# Reshaping a nanobody against the HicA toxin

An arginine on a strand of HicA, a toxin from a toxin-antitoxin system of Nitrosomonas nitrosa, offered a binder two kinds of contact: a charged tip to pair with and a long stem to pack against. Around it lay a second arginine, an aspartate and a nonpolar patch.

Target sequence: MLQSWHHDTPEKYIDPLLVTEYSYTMNKADKLIEKLRNSPNGIGFTDFEAALARLGWKFDRQSGSHRLWISPKGARLPLQANGPKAKGYQVKQFLKIYDQEEKI

Starting nanobody: QVQLVESGGGLVQAGGSLRLSCAASRSSIRGYIMGWYRQAPGKQRELVADISSDGSTKYADSVKGRFTIARDNAKNTAYLQMNSLKPEDTAVYYCNAISYEGEEEPLWGQGTQVTVSS

The two are predicted to dock like this:
Amino acid sequence: MLQSWHHDTPEKYIDPLLVTEYSYTMNKADKLIEKLRNSPNGIGFTDFEAALARLGWKFDRQSGSHRLWISPKGARLPLQANGPKAKGYQVKQFLKIYDQEEKI
Amino acid sequence: QVQLVESGGGLVQAGGSLRLSCAASRSSIRGYIMGWYRQAPGKQRELVADISSDGSTKYADSVKGRFTIARDNAKNTAYLQMNSLKPEDTAVYYCNAISYEGEEEPLWGQGTQVTVSS
Repeated sequence: MLQSWHHDTPEKYIDPLLVTEYSYTMNKADKLIEKLRNSPNGIGFTDFEAALARLGWKFDRQSGSHRLWISPKGARLPLQANGPKAKGYQVKQFLKIYDQEEKI
Repeated sequence: QVQLVESGGGLVQAGGSLRLSCAASRSSIRGYIMGWYRQAPGKQRELVADISSDGSTKYADSVKGRFTIARDNAKNTAYLQMNSLKPEDTAVYYCNAISYEGEEEPLWGQGTQVTVSS
């Protein structure tokens, strides 16, 4: 009887350690998102596409100069680099989709 | 203000066909990726098909081979031909347009009901 963690914790009881671990896990994604909110013009294009992939977005296809990405819930976002950097308005469009999908 | 208006929905028996239209007003569709989404009761909205301005397409696996998306830039309209309809295709179908350039929000139609009876 070495473990205080309850495998079948009832809905009325929430282990305080579980709440703490959940908060830490959520914080990693929140930090990435906050960096993008604070500096939408400050991310490289390759780094932006890598961030999308880490957040569960899928690259779909290239059409002309645009690279089309699909969100986890099926929203579509065409991207085009501004030289080596992502376009700030496209980062903002991503953030709107992300915020809408996190609320659901 | 750009508006998308869907038409062509209705009630059809399994195995039947429908053609959905999405007419755009006040702006050319040439600068947009046109698409169709659908939402069945109690389910998340899902992408059915889309078509880029260069004509490249994507289809959901569940409709591939049965549905065809097309665009007619001269008529400012996108189409979804739906053949071999199944009860599982029953949903509200939404037209969508996404601009390649600029800061525009995605455009959505009001939706058209498709009901496939067995």

All structures and binding changes described here were computational predictions, not experimental observations. Residues are numbered sequentially along each chain, not by an antibody scheme.

That arginine was the target's Arg76. At the start, the binder's Leu47 and Ile98 packed against it, while the binder's Asp50 formed salt bridges with both it and the target's Arg61. Each trial made replacements in the running best and was compared with it.

## Trial 1: S52V, I98A and E105D

S52V in CDR2, with I98A and E105D in CDR3, was predicted to impair binding severely. The binder's Ser52 had hydrogen-bonded to target Arg61, Ile98 had packed on target Arg76 and Pro78, and Glu105 had paired with target Lys96. The variant had no reliable pose. Losing a hydroxyl and much of a nonpolar side chain could both have mattered.

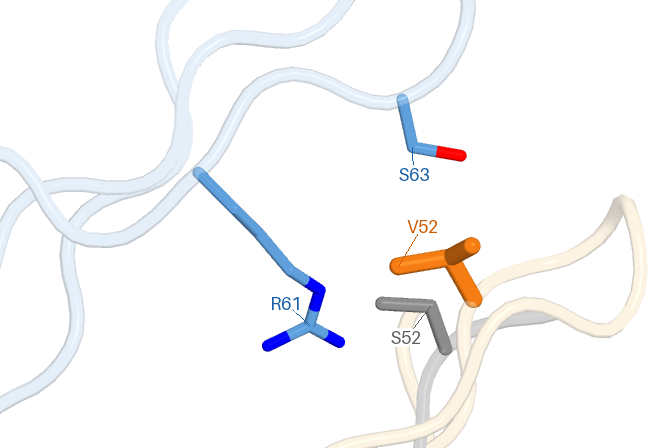
S52V beside target Arg61 and Ser63, with the old side chain gray, the new one orange and target residues blue. Here and below, any dashes link polar atoms that lie close in one sampled model; only those that persist from model to model count as bonds in the text.

## Trial 2: S56P and E104V

S56P in CDR2 and E104V in CDR3 were together expected to hurt. Proline could not keep the serine's hydrogen bond to target Arg61, while position 104 only grazed target Gln93 before and after. Despite new contacts elsewhere, the binder's framework residues Tyr37 and Leu47 lost their hold on target Gly74 and Arg76, suggesting a shifted fit.

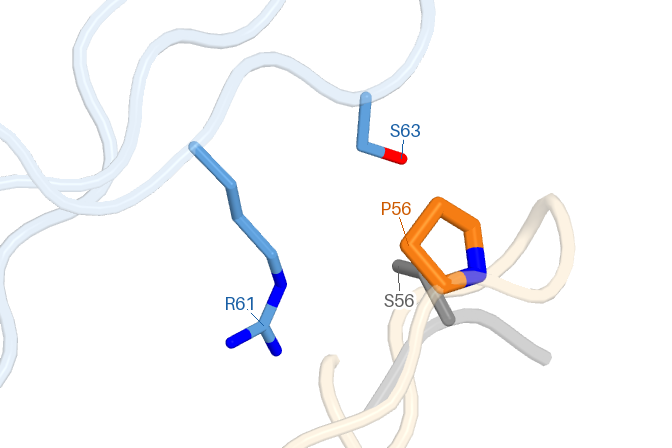
S56P with target Arg61 and Ser63.

## Trial 3: I51L, S56R and G102V

A large impairment of binding was predicted for I51L and S56R in CDR2 with G102V in CDR3. No dependable pose emerged. Of the three original binder residues, only Ser56 had made a firm contact, its hydrogen bond to target Arg61. An arginine there may have been repelled, though that replacement was not tested alone.

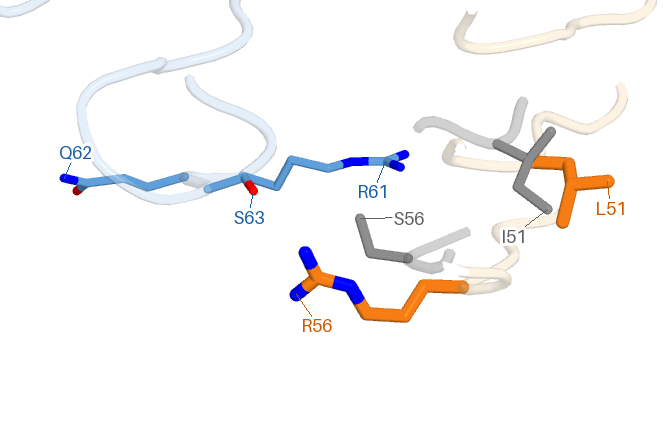
S56R and I51L with target Arg61, Gln62 and Ser63.

## Trial 4: D50K and K58R

The CDR2 pair D50K and K58R was expected to hurt badly, and the variant could not be placed with confidence. The binder's Lys58 had formed a salt bridge with target Asp60, and Asp50 had bridged target Arg61 and Arg76. A lysine at 50 would have put positive charge between those arginines, a plausible but unproven cause.

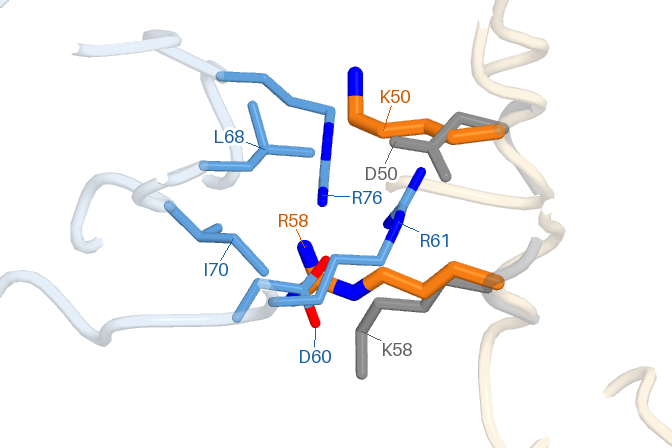
K58R and D50K laid onto the earlier design's pose, with target Asp60, Arg61, Leu68, Ile70 and Arg76.

## Trial 5: E101G and G102L

In CDR3, E101G with G102L was predicted to impair binding. Position 101 touched the target only lightly either way. The binder's Leu102 gained a backbone hydrogen bond to target Gln93, but its Glu105 stopped packing on target Lys96. Moving the flexible glycine by one position may have reshaped the loop.

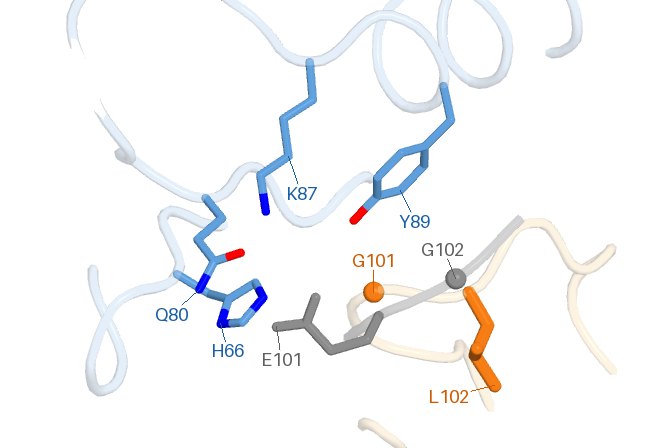
E101G and G102L with target His66, Gln80, Lys87 and Tyr89.

## Trial 6: D54Q and K58R

D54Q and K58R, both in CDR2, were expected to hurt greatly. The binder's Asp54 had hydrogen-bonded to target Ser63, and Lys58 had lain against target Asp60 and Ile70. No trustworthy pose remained. K58R had now appeared in two large setbacks, hinting that arginine fitted poorly despite keeping the charge.

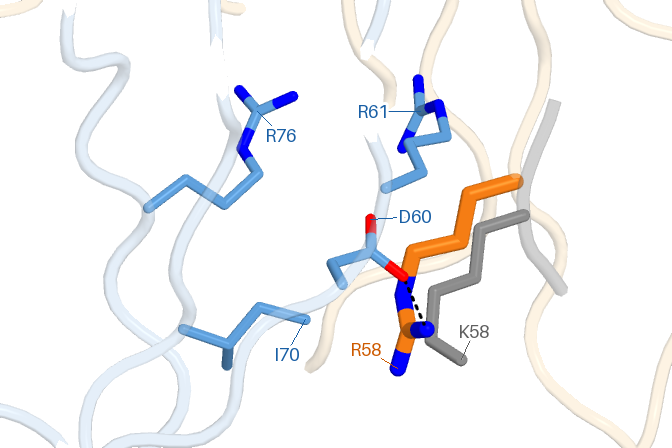
K58R with target Asp60, Arg61, Ile70 and Arg76.

## Trial 7: S99D

On its own, S99D in CDR3 was predicted to impair binding. Serine and aspartate both merely brushed target Pro78, so the contacts did not explain the result.

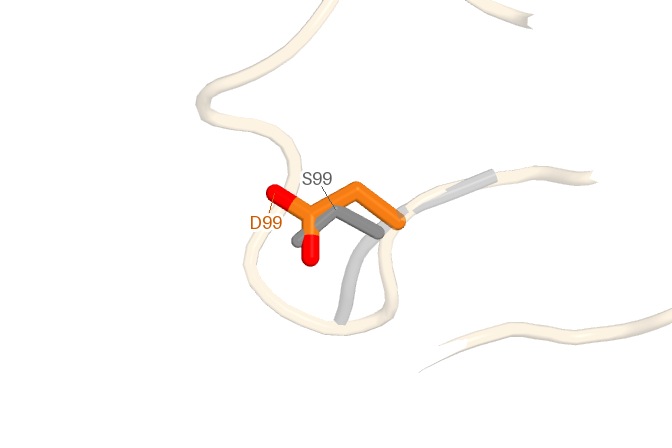
S99D, with no target residue close enough to be drawn.

## Trial 8: I51M

The CDR2 replacement I51M was expected to make little difference and was not kept. Both nonpolar side chains had only marginal contact with target Arg61.

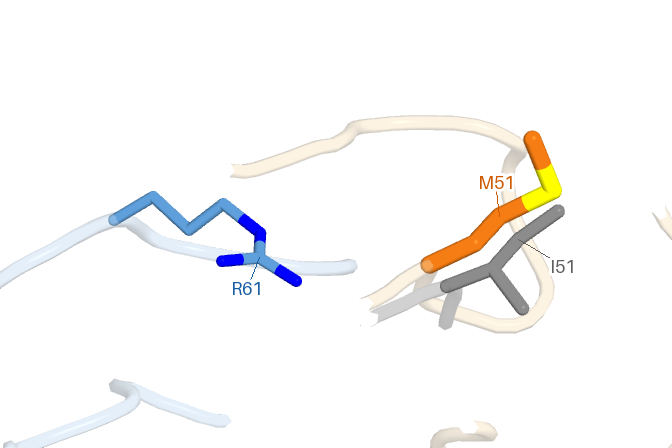
I51M with target Arg61.

## Trial 9: K58Y

K58Y in CDR2 was predicted to improve binding, and the variant became the running best. Tyrosine gave up the lysine's salt bridge to target Asp60 but still packed on Asp60 and Ile70. An uncharged side chain may have suited this spot because the target's two arginines were also nearby.

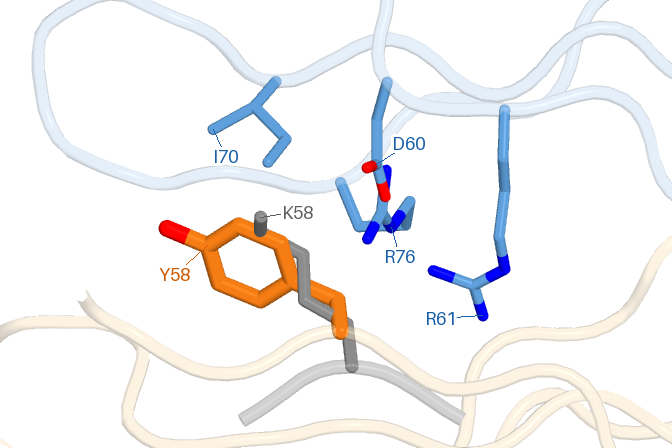
K58Y with target Asp60, Arg61, Ile70 and Arg76.

## Trial 10: S28T, I33L and Y100M

S28T and I33L in CDR1, with Y100M in CDR3, were expected to help, and all three were carried forward. Position 28 had no stable target contact either way. The binder's Leu33 kept its packing on target Arg76 but let go of Leu68 and Pro78. Met100 covered those two while keeping the tyrosine's packing and backbone hydrogen bond with target His66.

Elsewhere, the binder's Asp54 gained a hydrogen bond to the target's Gly64 backbone and Glu101 packed on His66, while Ser52 lost its bond to Arg61. Flexible methionine plausibly fitted the nonpolar patch well, but the credit belonged to the whole set.

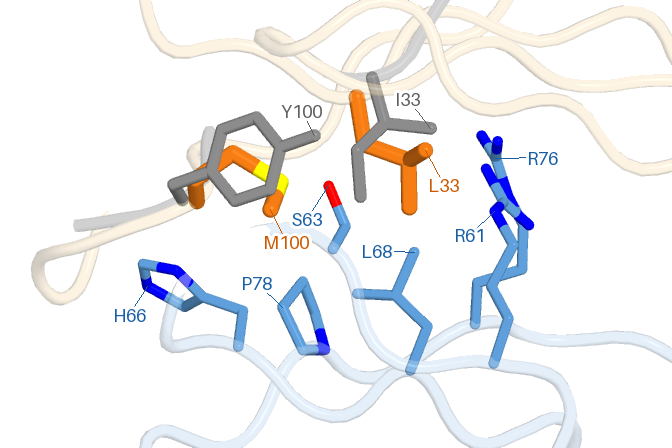
Y100M and I33L with target Arg61, Ser63, His66, Leu68, Arg76 and Pro78.

## Trial 11: M100I, E101G and G102V

Binding was predicted to be impaired by the CDR3 replacements M100I, E101G and G102V. The shorter, branched Ile100 no longer reached target Leu68, and Gly101 lost the packing on target His66. Val102 lacked the backbone hydrogen bonds that glycine had by then formed with target Tyr89 and Gln93. New hydrogen bonds from the binder's framework and Ser52 evidently did not make up for the losses.

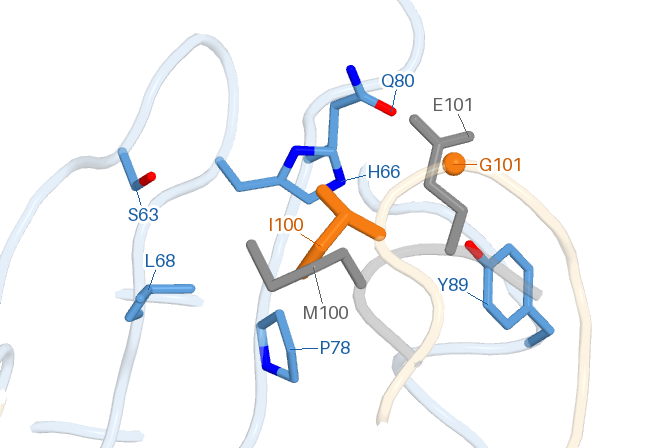
M100I and E101G with target His66, Leu68, Pro78, Gln80 and Tyr89.

## Trial 12: Y58L and S99L

Y58L in CDR2 and S99L in CDR3 were predicted to improve binding, and both entered the running best. Leu58 packed on target Asp60 but no longer on Ile70, and Leu99, like serine, hardly touched target Pro78. The binder's Glu101 traded its packing on His66 for a salt bridge with target Lys87. A subtle adjustment of CDR3 may have contributed, though neither leucine was tested alone.

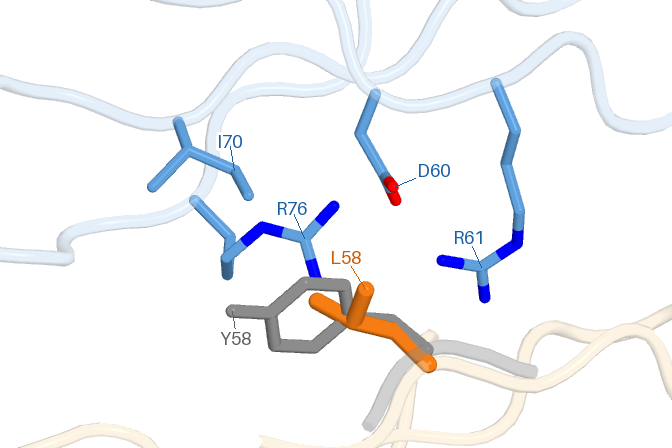
Y58L with target Asp60, Arg61, Ile70 and Arg76.

## Trial 13: T57Y, L58V and E103G

T57Y and L58V in CDR2, combined with E103G in CDR3, were expected to hurt. Position 57 stayed at the fringe of target Arg61, and the smaller Val58 packed on Arg61 instead of Asp60. Gly103 lost the glutamate's packing on target Tyr89. Trimming these two side chains may have cost more than the binder's Leu33 gained by reaching target Leu68.

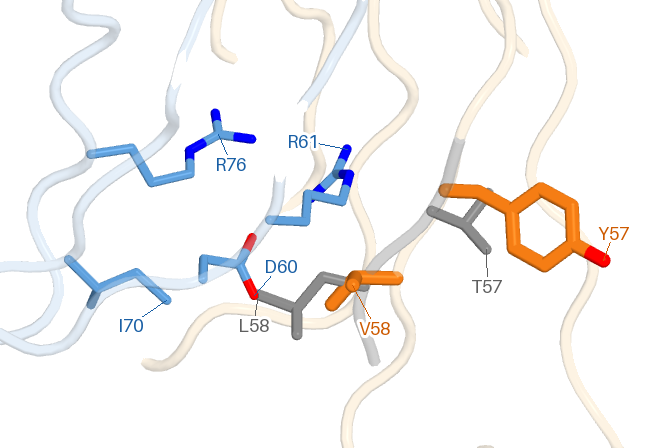
L58V and T57Y with target Asp60, Arg61, Ile70 and Arg76.

## Trial 14: D50E, I51L and S56V

The CDR2 replacements D50E, I51L and S56V were predicted to impair binding sharply, leaving no credible pose. The binder's Ile51 had been peripheral, but Asp50 had paired with both target arginines, and Ser56 had held Arg61 through packing and side-chain and backbone hydrogen bonds. A longer acid and a missing hydroxyl could each have upset this network.

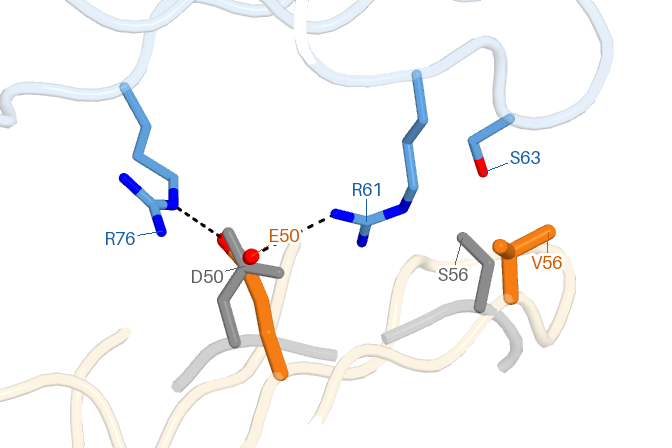
D50E and S56V with target Arg61, Ser63 and Arg76.

## Trial 15: D54Q

Tried alone, D54Q in CDR2 was expected neither to help nor to hurt and was set aside. Glutamine kept the hydrogen bond to the target's Gly64 backbone but lost the aspartate's contacts with Ser63. This tolerance cast more suspicion on K58R in trial 6, although the surrounding design had since changed.

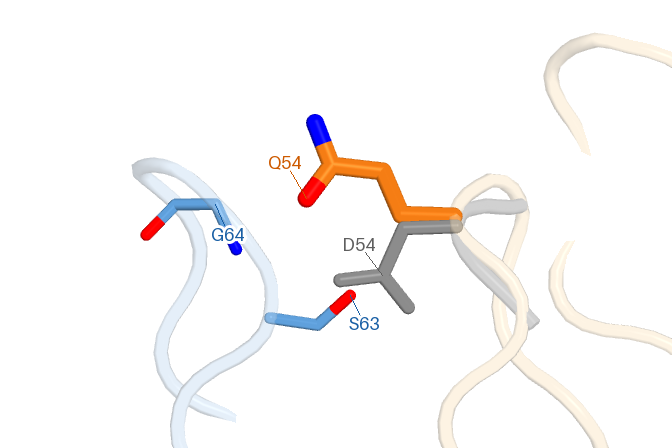
D54Q with target Ser63 and Gly64.

## Trial 16: E103S and E105D

Predicted binding stayed about the same with E103S and E105D in CDR3, and neither was retained. Ser103 still packed on target Tyr89, suggesting that this contact needed no charge. Asp105 lost the packing on target Lys96 but preserved the salt bridge.

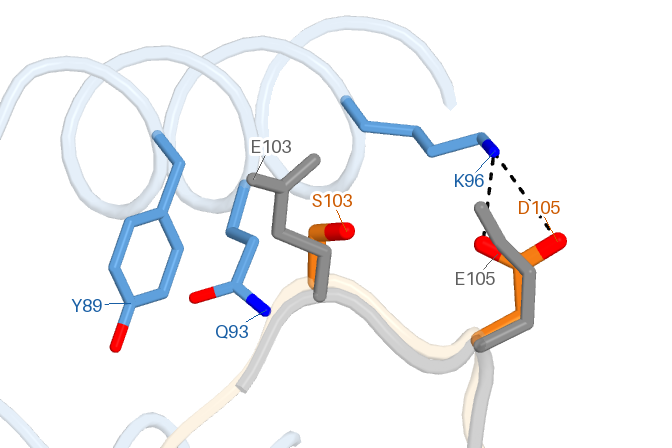
E103S and E105D with target Tyr89, Gln93 and Lys96.

## Trial 17: L33I and E105P

L33I in CDR1 with E105P in CDR3 was expected to hurt. Ile33 moved from target Arg76 to Leu68 and Pro78, while the binder's Met100 lost Pro78 and its Asp54 lost Gly64. Pro105 made no lasting contact, so the salt bridge to target Lys96 was gone. Either that loss or the rearranged packing could have been responsible.

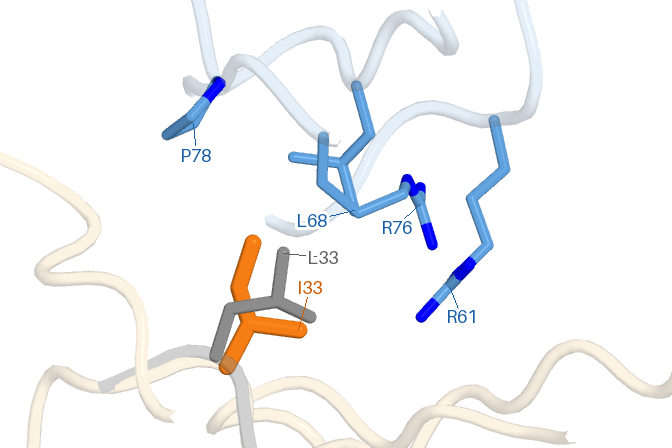
L33I with target Arg61, Leu68, Arg76 and Pro78.

## The best design and what the target asked of it

The overall best came from trial 12 and carried S28T, I33L, K58L, S99L and Y100M. It had a confidently modelled interface and was predicted to bind far better than the starting nanobody.

Final sequence: QVQLVESGGGLVQAGGSLRLSCAASRSTIRGYLMGWYRQAPGKQRELVADISSDGSTLYADSVKGRFTIARDNAKNTAYLQMNSLKPEDTAVYYCNAILMEGEEEPLWGQGTQVTVSS

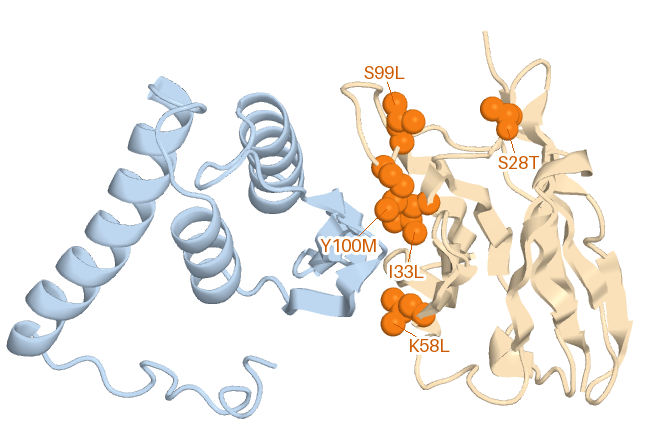
The whole final complex, with the target pale blue, the binder pale orange and side chains that differ from the start as orange spheres.

Around the target's Arg61, Arg76 and Ser63, the predictions favored a short acid at binder position 50 and small hydroxyl side chains at 52 and 56. Position 54 accepted aspartate or glutamine, and 58 did best with a sizeable uncharged residue, tyrosine or leucine. Nonpolar Leu33, Leu47 and Ile98 covered Arg76, Tyr37 bonded to the target's Gly74 backbone, and a flexible Met100 spanned His66, Leu68 and Pro78.

In the rest of CDR3, the predictions favored glycine at 102 and acids at 101 and 105, facing target Lys87 and Lys96. Glutamate or serine at 103 could pack on target Tyr89.

They argued against aspartate at 99 and against combinations that added positive charge near the arginines, put arginine at 58, or replaced Asp50, Ser56 or Gly102. Only the first of those warnings rested on a replacement tested alone.